Designing a minibinder for the K(+)/H(+) antiporter NhaP2 from Pseudomonas

Target sequence (possibly a single domain of the protein): MFSQAPQRGLDLRFFGDFVLEGDAQLGAVSALYGLKLEGIDPDMPLSRFITQKVGGAPVVGDQVEWNNTIWTVAVMDGNKIGKVGVRFPEGSRPGPGLFL

Starting binder sequence: SAEEAVERRIAAVEERVRRYGSEESERRFRRLKRLYYRAVREGEVSEEQLAQLVRSILEDFERELRQ

Folding the sequences together gives this model.
């Protein structure tokens, strides 16, 4: 239990279990999380990928689902997504050798 | 090496999470650690790319634990 409420400022943890830089390469993000990257350029920045999924000008709080994972726009950097929150569903644990 | 630097930082952050972190921070950190070492074992991307990605996440943990 926190001793103070999150009303004092933006707590990036509200956007996911981890917060990633928007310029991270999708191939590295996928490799870290064990996700399938089917026919998508692994050198694509995460920011561009999420922008394409949103289908318009992204804003903080926009969410997309990809690979059974929720991706949330956490911080904008000008017209680009600067940070992305990643939230894993609790019930989507992999087999015995990997815990998320 | 980048791998050694990240592993030292993982160990340092782990100690601070154990000492000062909430149960939630401990769960999140354990998950990050498991993901990192699995990704290293599988070798699908360069150690430099993984280290860069994980370093930014570790910096967020360090910031969280300073407050």
């Amino acid at each position: 239990m926190f001793s103070q409420a999150p009303q004092r400022g933006l707590d990036l943890r509200f956007f996911g279990d981890f917060v990633l830089e928007g310029d991270a390469q999708l191939g590295a993000v996928s490799a870290l999380y064990g996700l399938k990257l089917e026919g998508i350029d692994p050198d694509m920045p995460l920011s561009r990928f999420i922008t394409q999924k949103v289908g318009g000008a992204p804003v903080v709080g926009d969410q997309v689902e990809w690979n059974n994972t929720i991706w949330t726009v956490a911080v904008m950097d000008g017209n680009k997504i600067g940070k992305v929150g990643v939230r894993f569903p609790e019930g989507s644990r992999p087999g015995p050798g990997l815990f998320l | 090496s980048a791998e050694e630097a990240v592993e030292r930082r993982i160990a340092a952050v782990e100690e601070r999470v154990r000492r000062y972190g909430s149960e939630e921070s401990e769960r999140r950190f354990r998950r990050l650690k498991r993901l990192y070492y699995r990704a290293v074992r599988e070798g699908e991307v360069s150690e430099e790319q993984l280290a860069q990605l994980v370093r930014s996440i570790l910096e967020d943990f360090e910031r969280e634990l300073r407050q």

None of these binders was made or assayed, so every structure and every effect on binding is a computed prediction.

Design 1. The V45T/Q49L variant was predicted to interact more strongly than the starting binder, which served as the first reference. In a binder loop, Thr45 lay against the target's Ala28 and Ala31, just as the similarly sized Val45 had. In binder helix 3, Gln49 had formed a hydrogen bond with the target's Gln25, and Leu49 packed against that residue instead. An exposed hydrogen bond competes with water and is often worth little, so nonpolar packing may have been a good exchange, although neither mutation was tested alone. Both were kept, and this design became the reference.

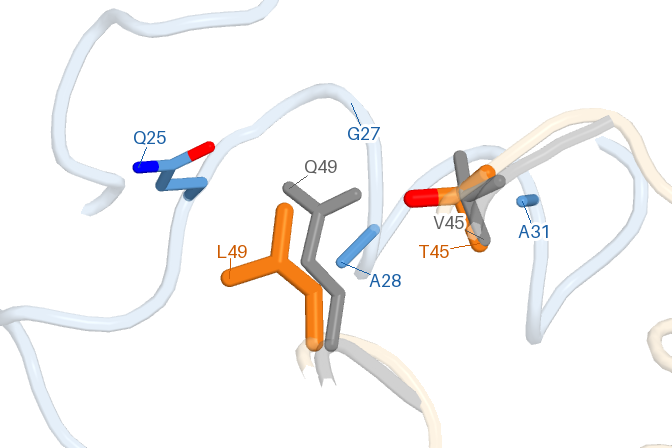
V45T/Q49L near target Gln25, Ala28 and Ala31, with old side chains in gray, new ones in orange and target residues in blue. Dashes in these pictures mark polar contacts in a single prediction; only those that persist from model to model count as bonds in the text.

Design 2. L35M/L53Y left the binder's predicted hold on the target far looser than that of the reference. Binder Leu35, in helix 2, had rested on target Leu32 and Tyr33, and binder Leu53, in helix 3, on target Ala28, Val29 and Leu32. The variant could not be placed reliably on the target, so its contacts were unknown. A tyrosine ring may have been too bulky for the nonpolar site that Leu53 filled. The pair was dropped.

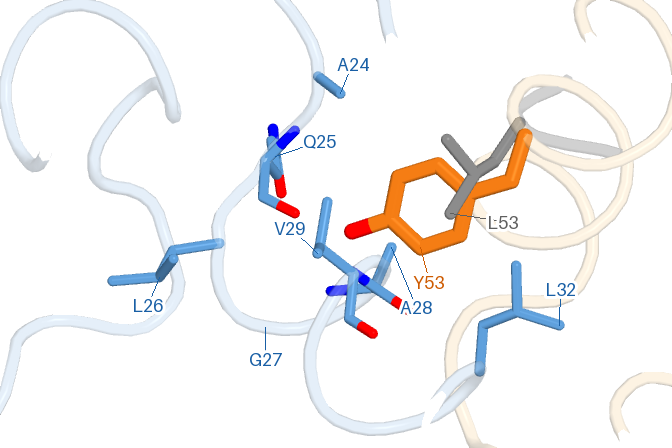
L53Y overlaid on the earlier design's pose, near target Ala28, Val29 and Leu32.

Design 3. R38I/F61R likely disfavored complex formation, and by a wide margin. Arg38 in binder helix 2 had hydrogen-bonded to the backbone of target Ala31 and Leu32, while Phe61 in helix 3 had packed against target Phe18. No dependable binding mode emerged. An isoleucine side chain cannot donate hydrogen bonds, and arginine brings charge to what had been an aromatic contact, so either mutation could have been responsible. The reference stood.

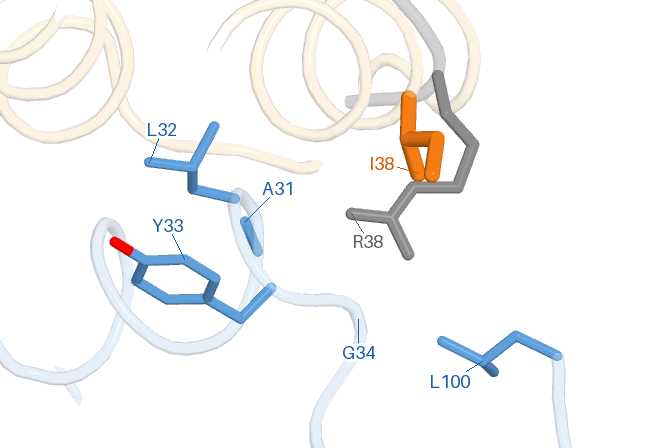
R38I overlaid on the earlier design's pose, near target Ala31, Leu32 and Tyr33.

Design 4. With L32F/L35M, predicted binding improved. Both positions lay in binder helix 2. The new Phe32 met target Phe18, as the binder's leucine had, but offered it an aromatic partner. Met35 retained the contacts with target Leu32 and Tyr33 and also reached Phe18 and Phe88, plausibly because its long, flexible side chain could adapt to the surrounding rings. The credit belonged to the pair, but the result showed that Met35 could be accommodated, which cast suspicion on Tyr53 in design 2. This design became the reference.

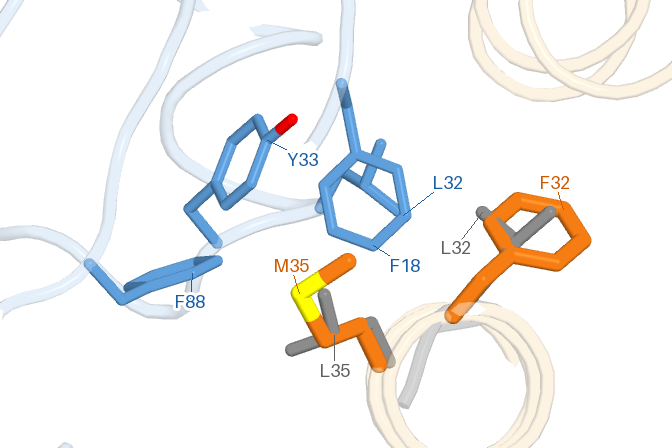
L32F/L35M with target Phe18, Leu32, Tyr33 and Phe88.

Design 5. The modelled interaction of the D60S/E64K variant lost much of the reference's strength. In binder helix 3, Asp60 had only grazed target Val19, whereas Glu64 had lain against target Arg13 and formed a salt bridge with it. The variant's position on the target was uncertain. Lysine would put a positive charge beside Arg13, and the two mutations together removed a good deal of negative charge from this end of the helix, a plausible source of the loss. Neither was retained.

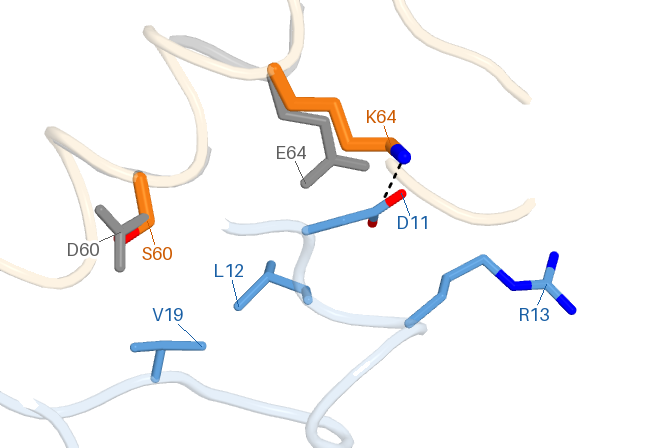
D60S/E64K near target Arg13 and Val19.

Design 6. Y36N/L53M was expected to loosen the binder's hold greatly. Tyr36 in binder helix 2 had made only marginal contact with target Leu32, but binder Leu53 had nestled among target Leu20, Ala28, Val29 and Leu32. No trustworthy complex was obtained. As this was the second loss involving position 53, the branched shape of leucine may have mattered there. Replacing the large Tyr36 with asparagine, a poor helix former, could also have unsettled the binder itself. The reference was unchanged.

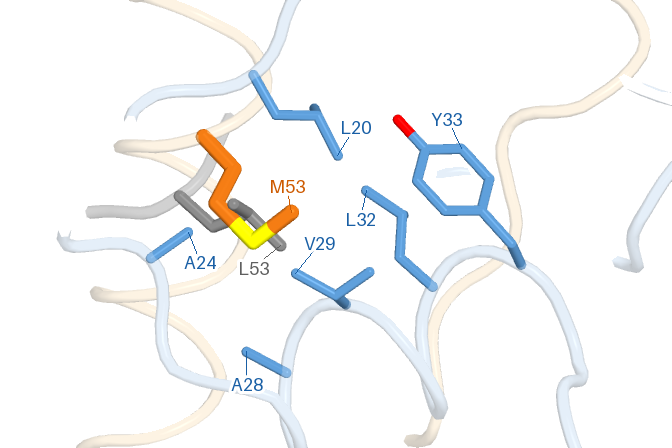
L53M among target Leu20, Ala28, Val29 and Leu32.

Design 7. E44K likely left complex formation about as favorable as before. Glu44 sat in the binder's loop and just brushed target Ala31, and Lys44 did the same. Neither had a charged partner on the target, which may explain why reversing the charge mattered so little. The mutation was not adopted.

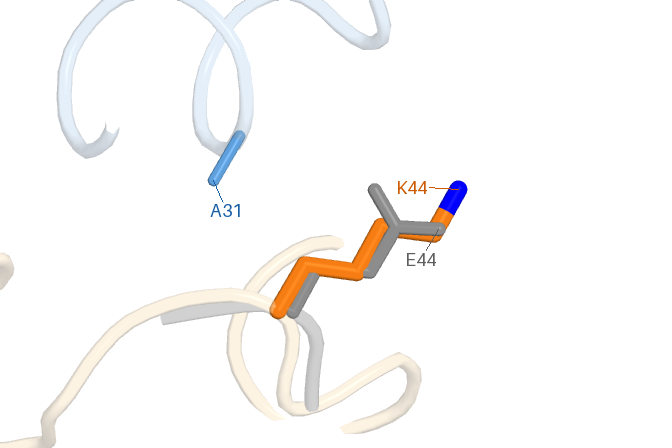
E44K beside target Ala31.

Design 8. With R28Y/E44M, computed binding suffered badly. Arg28 in binder helix 2 had lain against target Arg13, despite their like charges, and hydrogen-bonded to the backbone of target Asp17. Tyr28 packed against both residues but lacked that bond, while Met44 remained peripheral. Elsewhere, binder Arg31 gained a salt bridge to target Asp17 but left Phe18, binder Asp60 met target Leu12, and binder Glu64 stopped packing against Arg13. Since position 44 had tolerated a charge reversal, R28Y was the likelier cause. Both mutations were discarded.

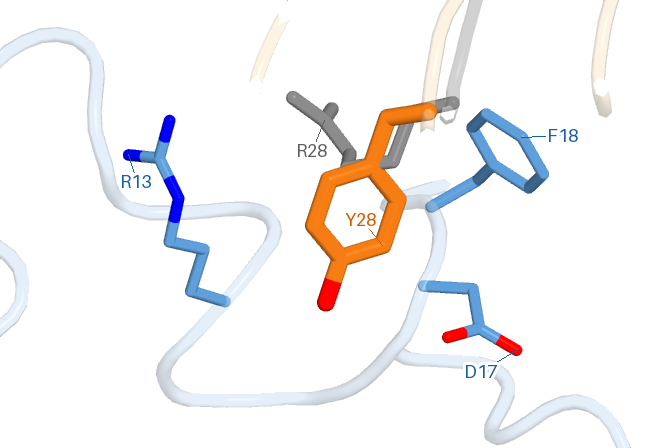
R28Y with target Arg13, Asp17 and Phe18.

Design 9. The A39M/E44D variant was predicted to interact far more weakly than the reference. Ala39 in binder helix 2 had sat at the edge of contact with target Ala31 and Leu32, and binder Glu44 had been similarly remote from Ala31. The variant found no well-defined placement, and such faint original contacts did not explain the loss. One possibility was that the space around position 39 admitted only a small side chain. The reference stayed.

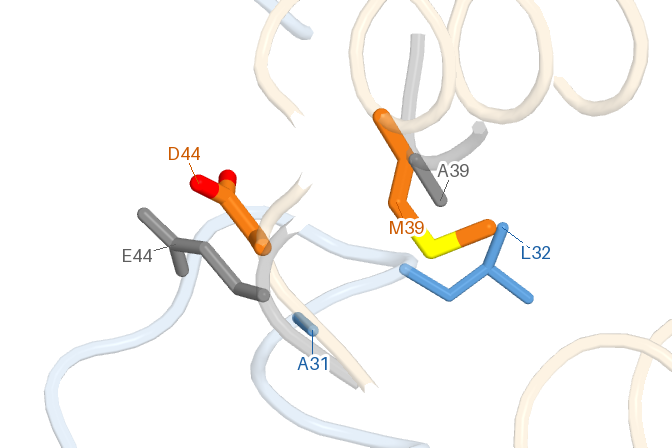
A39M/E44D near target Ala31 and Leu32.

Design 10. F32Y/T45Y left the modelled hold much looser. Binder Phe32 had packed against target Phe18, and binder Thr45 against target Ala28 and Ala31. The new complex was too uncertain to yield contacts. Tyr32 would add a hydroxyl to a nonpolar contact, and Tyr45 would put a large ring where a compact side chain had lain close to the target's helix. Either might have been costly, and neither was kept.

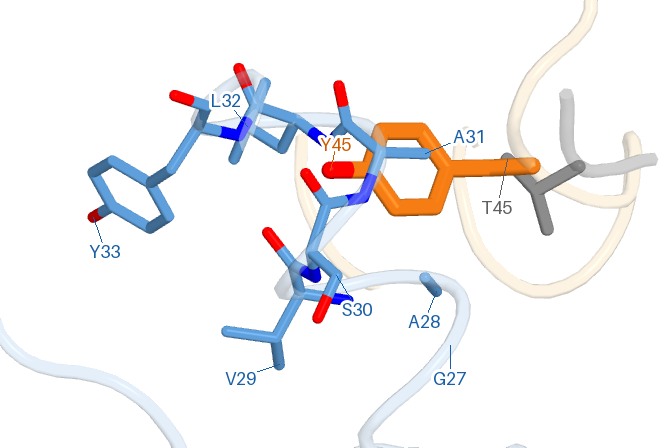
T45Y overlaid on the earlier design's pose, near target Ala28, Ala31 and Leu32.

Design 11. R63F likely had no appreciable effect on complex formation. Arg63 in binder helix 3 had made no consistent contact with the target. Phe63 reached target Gly9, while binder Arg31 lost a hydrogen bond to target Ser92. The two changes may have offset each other, or both may have been minor, since glycine offers a ring little surface. The reference kept Arg63.

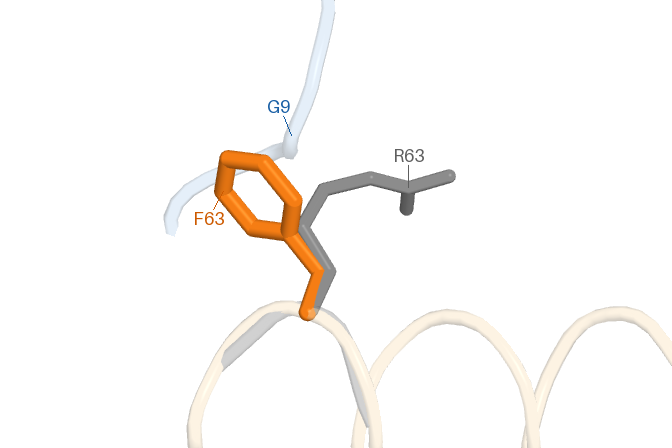
R63F beside target Gly9.

Design 12. With L50F/R63Y, predicted binding fell sharply. Leu50 in binder helix 3 had packed against target Leu32, and Phe50 extended this contact to Ala31. However, binder Thr45 lost its packing on target Ala28 and Ala31, and the bond from binder Arg31 to target Ser92 disappeared again. Tyr63 merely skimmed target Gly9. Because a ring at position 63 had been tolerated, the likelier explanation was that Phe50 crowded the loop away from the target. The pair was dropped.

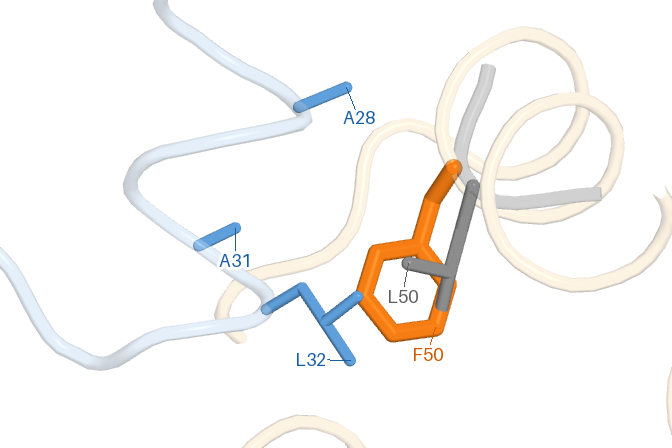
L50F with target Ala28, Ala31 and Leu32.

Design 13. The computed interaction of the R28I/T45I variant was much weaker than that of the reference. Binder Ile28 packed against target Asp17 and Phe18 but gave up the arginine's backbone hydrogen bond and its contact with Arg13. Ile45 touched the same target alanines as Thr45. Binder Ala39 gained packing on target Leu32, while binder Glu64 lost its packing on Arg13 and binder Arg31 its bond to Ser92. The resemblance to design 8 suggested that nonpolar contact could not replace the polar role of Arg28. Neither mutation was carried forward.

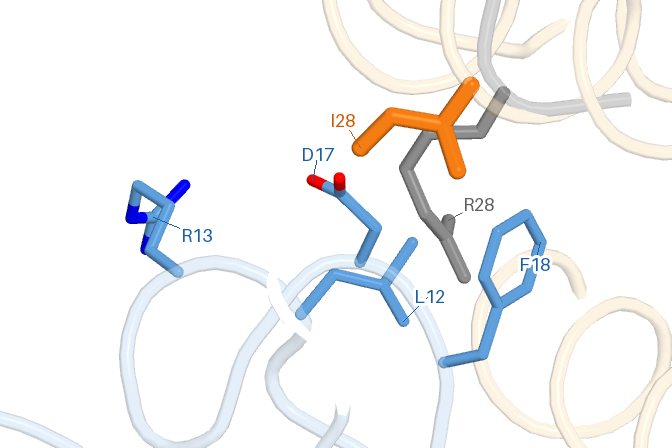
R28I with target Arg13, Asp17 and Phe18.

Design 14. L50F/E64P loosened the predicted hold severely. It replaced the binder leucine that rested on target Leu32 and the glutamate that paired with target Arg13, and the variant could not be positioned with any certainty. Both sites had already figured in large losses. Phenylalanine may again have been too big, and proline both removes the charge and tends to disrupt a helix. The reference stood.

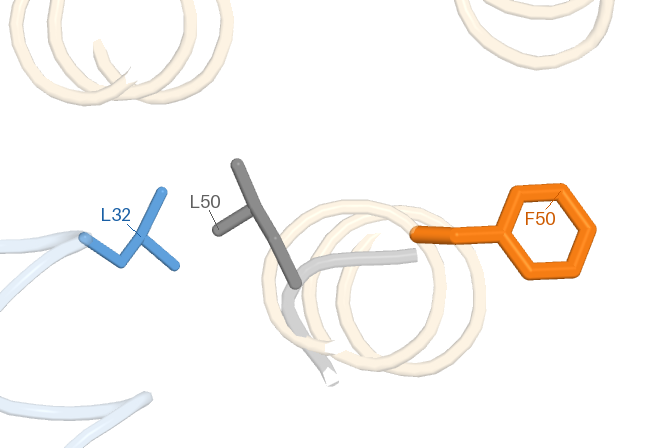
L50F overlaid on the earlier design's pose, next to target Leu32.

Design 15. R28K/D60E likely disfavored complex formation, clearly though not drastically. Binder Lys28 packed against target Asp17 but neither bonded to its backbone nor touched Arg13. The longer binder Glu60 made fuller contact with target Val19, while binder Arg31 lost target Ser92 and binder Val54 lost target Leu32. Every replacement of Arg28 had forfeited the backbone bond, suggesting that the reach and geometry of the guanidinium group mattered beyond its charge, although each had come with a second mutation. This pair was also set aside.

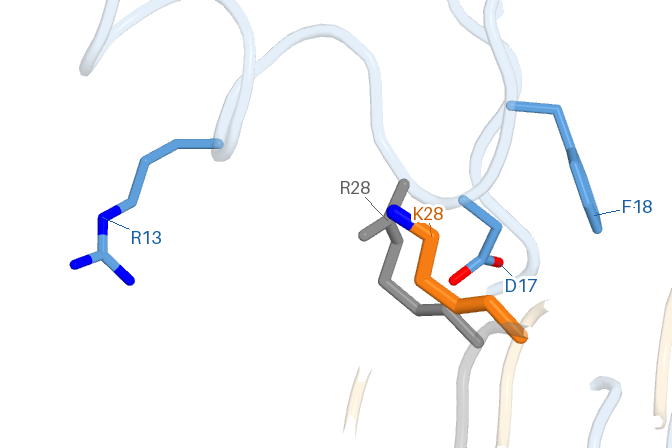
R28K with target Arg13, Asp17 and Phe18.

Design 16. With I57H, modelled binding improved. Ile57 in binder helix 3 had packed against target Phe18 and Leu20. His57 retained Phe18, exchanged Leu20 for Tyr33, and formed a hydrogen bond with that tyrosine. Here the gain belonged to a single mutation, probably because the imidazole ring could pack among aromatics while supplying a polar partner. The contacts of binder Arg31 with target Ser92 and of binder Val54 with target Leu32 were lost, so neither appeared essential. This design became the reference.

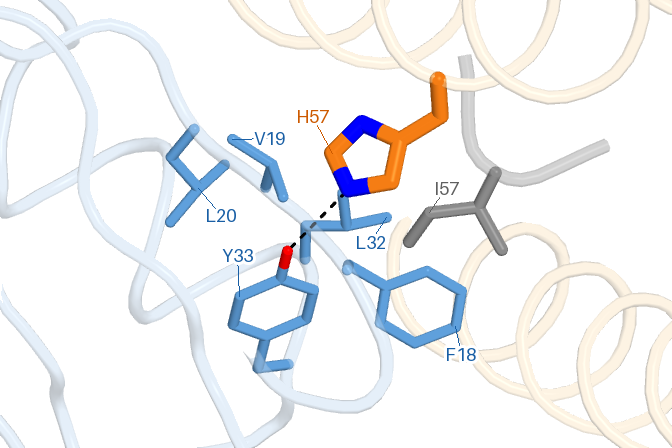
I57H with target Phe18, Leu20 and Tyr33.

Design 17. The E44K variant, made this time with His57 present, kept roughly the predicted strength of the reference. The binder shifted somewhat on the target, but Lys44, like Glu44, remained at the fringe of target Ala31. As in design 7, the charge at this loop position seemed unimportant. Glu44 was retained.

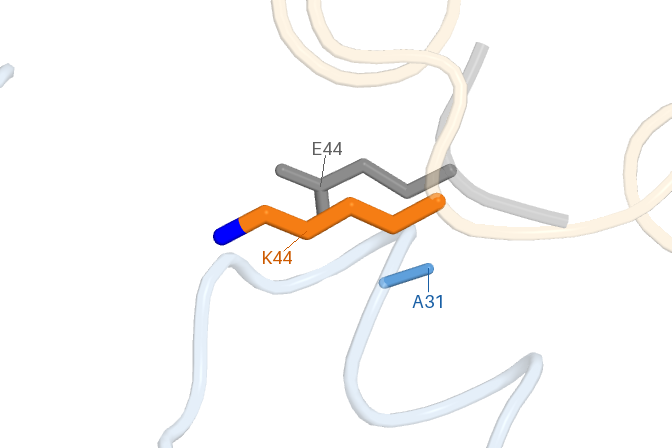
E44K next to target Ala31.

Design 18. Y36F left the expected hold essentially as it was. Both rings at this position in binder helix 2 made only slight contact with target Leu32, so the hydroxyl apparently contributed little. Unlike the asparagine of design 6, phenylalanine preserved the bulk of the side chain. The mutation was not adopted.

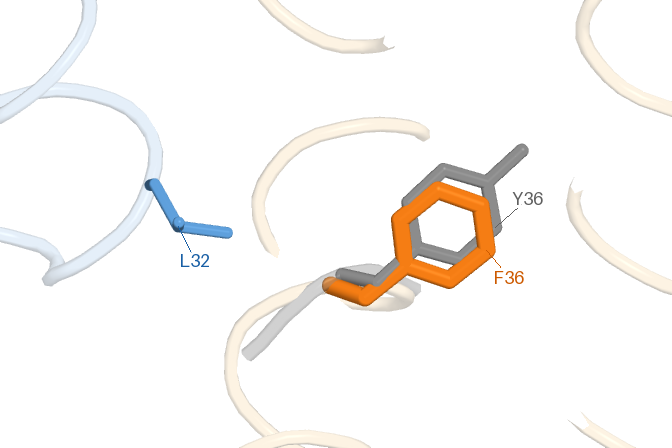
Y36F beside target Leu32.

Design 19. E23P likely left complex formation largely unaffected. Neither glutamate nor proline at this position in binder helix 2 engaged the target consistently. Proline can be tolerated near the start of a helix, which, together with the distance from the interface, may account for the result. The reference was unchanged.

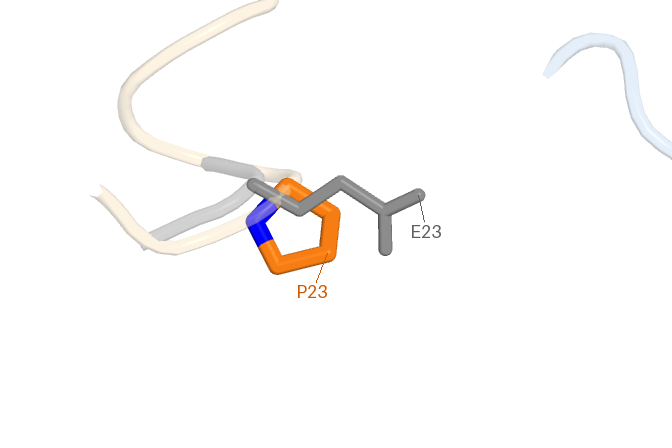
E23P, with no target residue close enough to be drawn.

The best binder overall was design 16. It carried L32F/L35M/V45T/Q49L/I57H and was predicted to bind far better than the starting binder, with a confidently modelled interface.

Final binder sequence: SAEEAVERRIAAVEERVRRYGSEESERRFRRFKRMYYRAVREGETSEELLAQLVRSHLEDFERELRQ

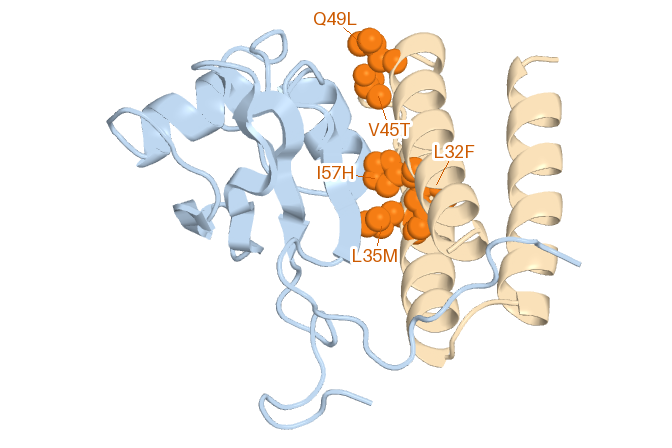
The whole final complex, with the target in pale blue, the binder in pale orange and the side chains that differ from the start as orange spheres.

The predictions favored a binder that covered two neighboring nonpolar patches on the target. Around target Phe18, Tyr33 and Phe88, they favored phenylalanine at binder positions 32 and 61, a flexible methionine at 35, and a histidine at 57 that could both pack against and hydrogen-bond to Tyr33. Along the target's helix at Ala28, Val29, Ala31 and Leu32, they favored moderate size: threonine at binder position 45 and leucine at 50 and 53, with Leu49 resting on the nearby target Gln25.

Polar contacts flanked this core. Binder Arg28 and Arg38 bonded to the target's backbone, at Asp17 and at Leu32 and Tyr33 respectively, while binder Arg27 formed a salt bridge with target Asp17 and binder Arg31 packed against target Phe88. Glutamate also seemed preferable at binder position 64, although its earlier salt bridge to target Arg13 was not among the final contacts.

The predictions argued against replacing Arg28 or Arg38, placing large rings at binder positions 45, 50 or 53, enlarging Ala39, and introducing positive charge at 61 or 64. These cautions were inferred from paired mutations and so remained tentative. E23P, Y36F, E44K and R63F, each tested alone and all at or beyond the edge of the interface, made little predicted difference.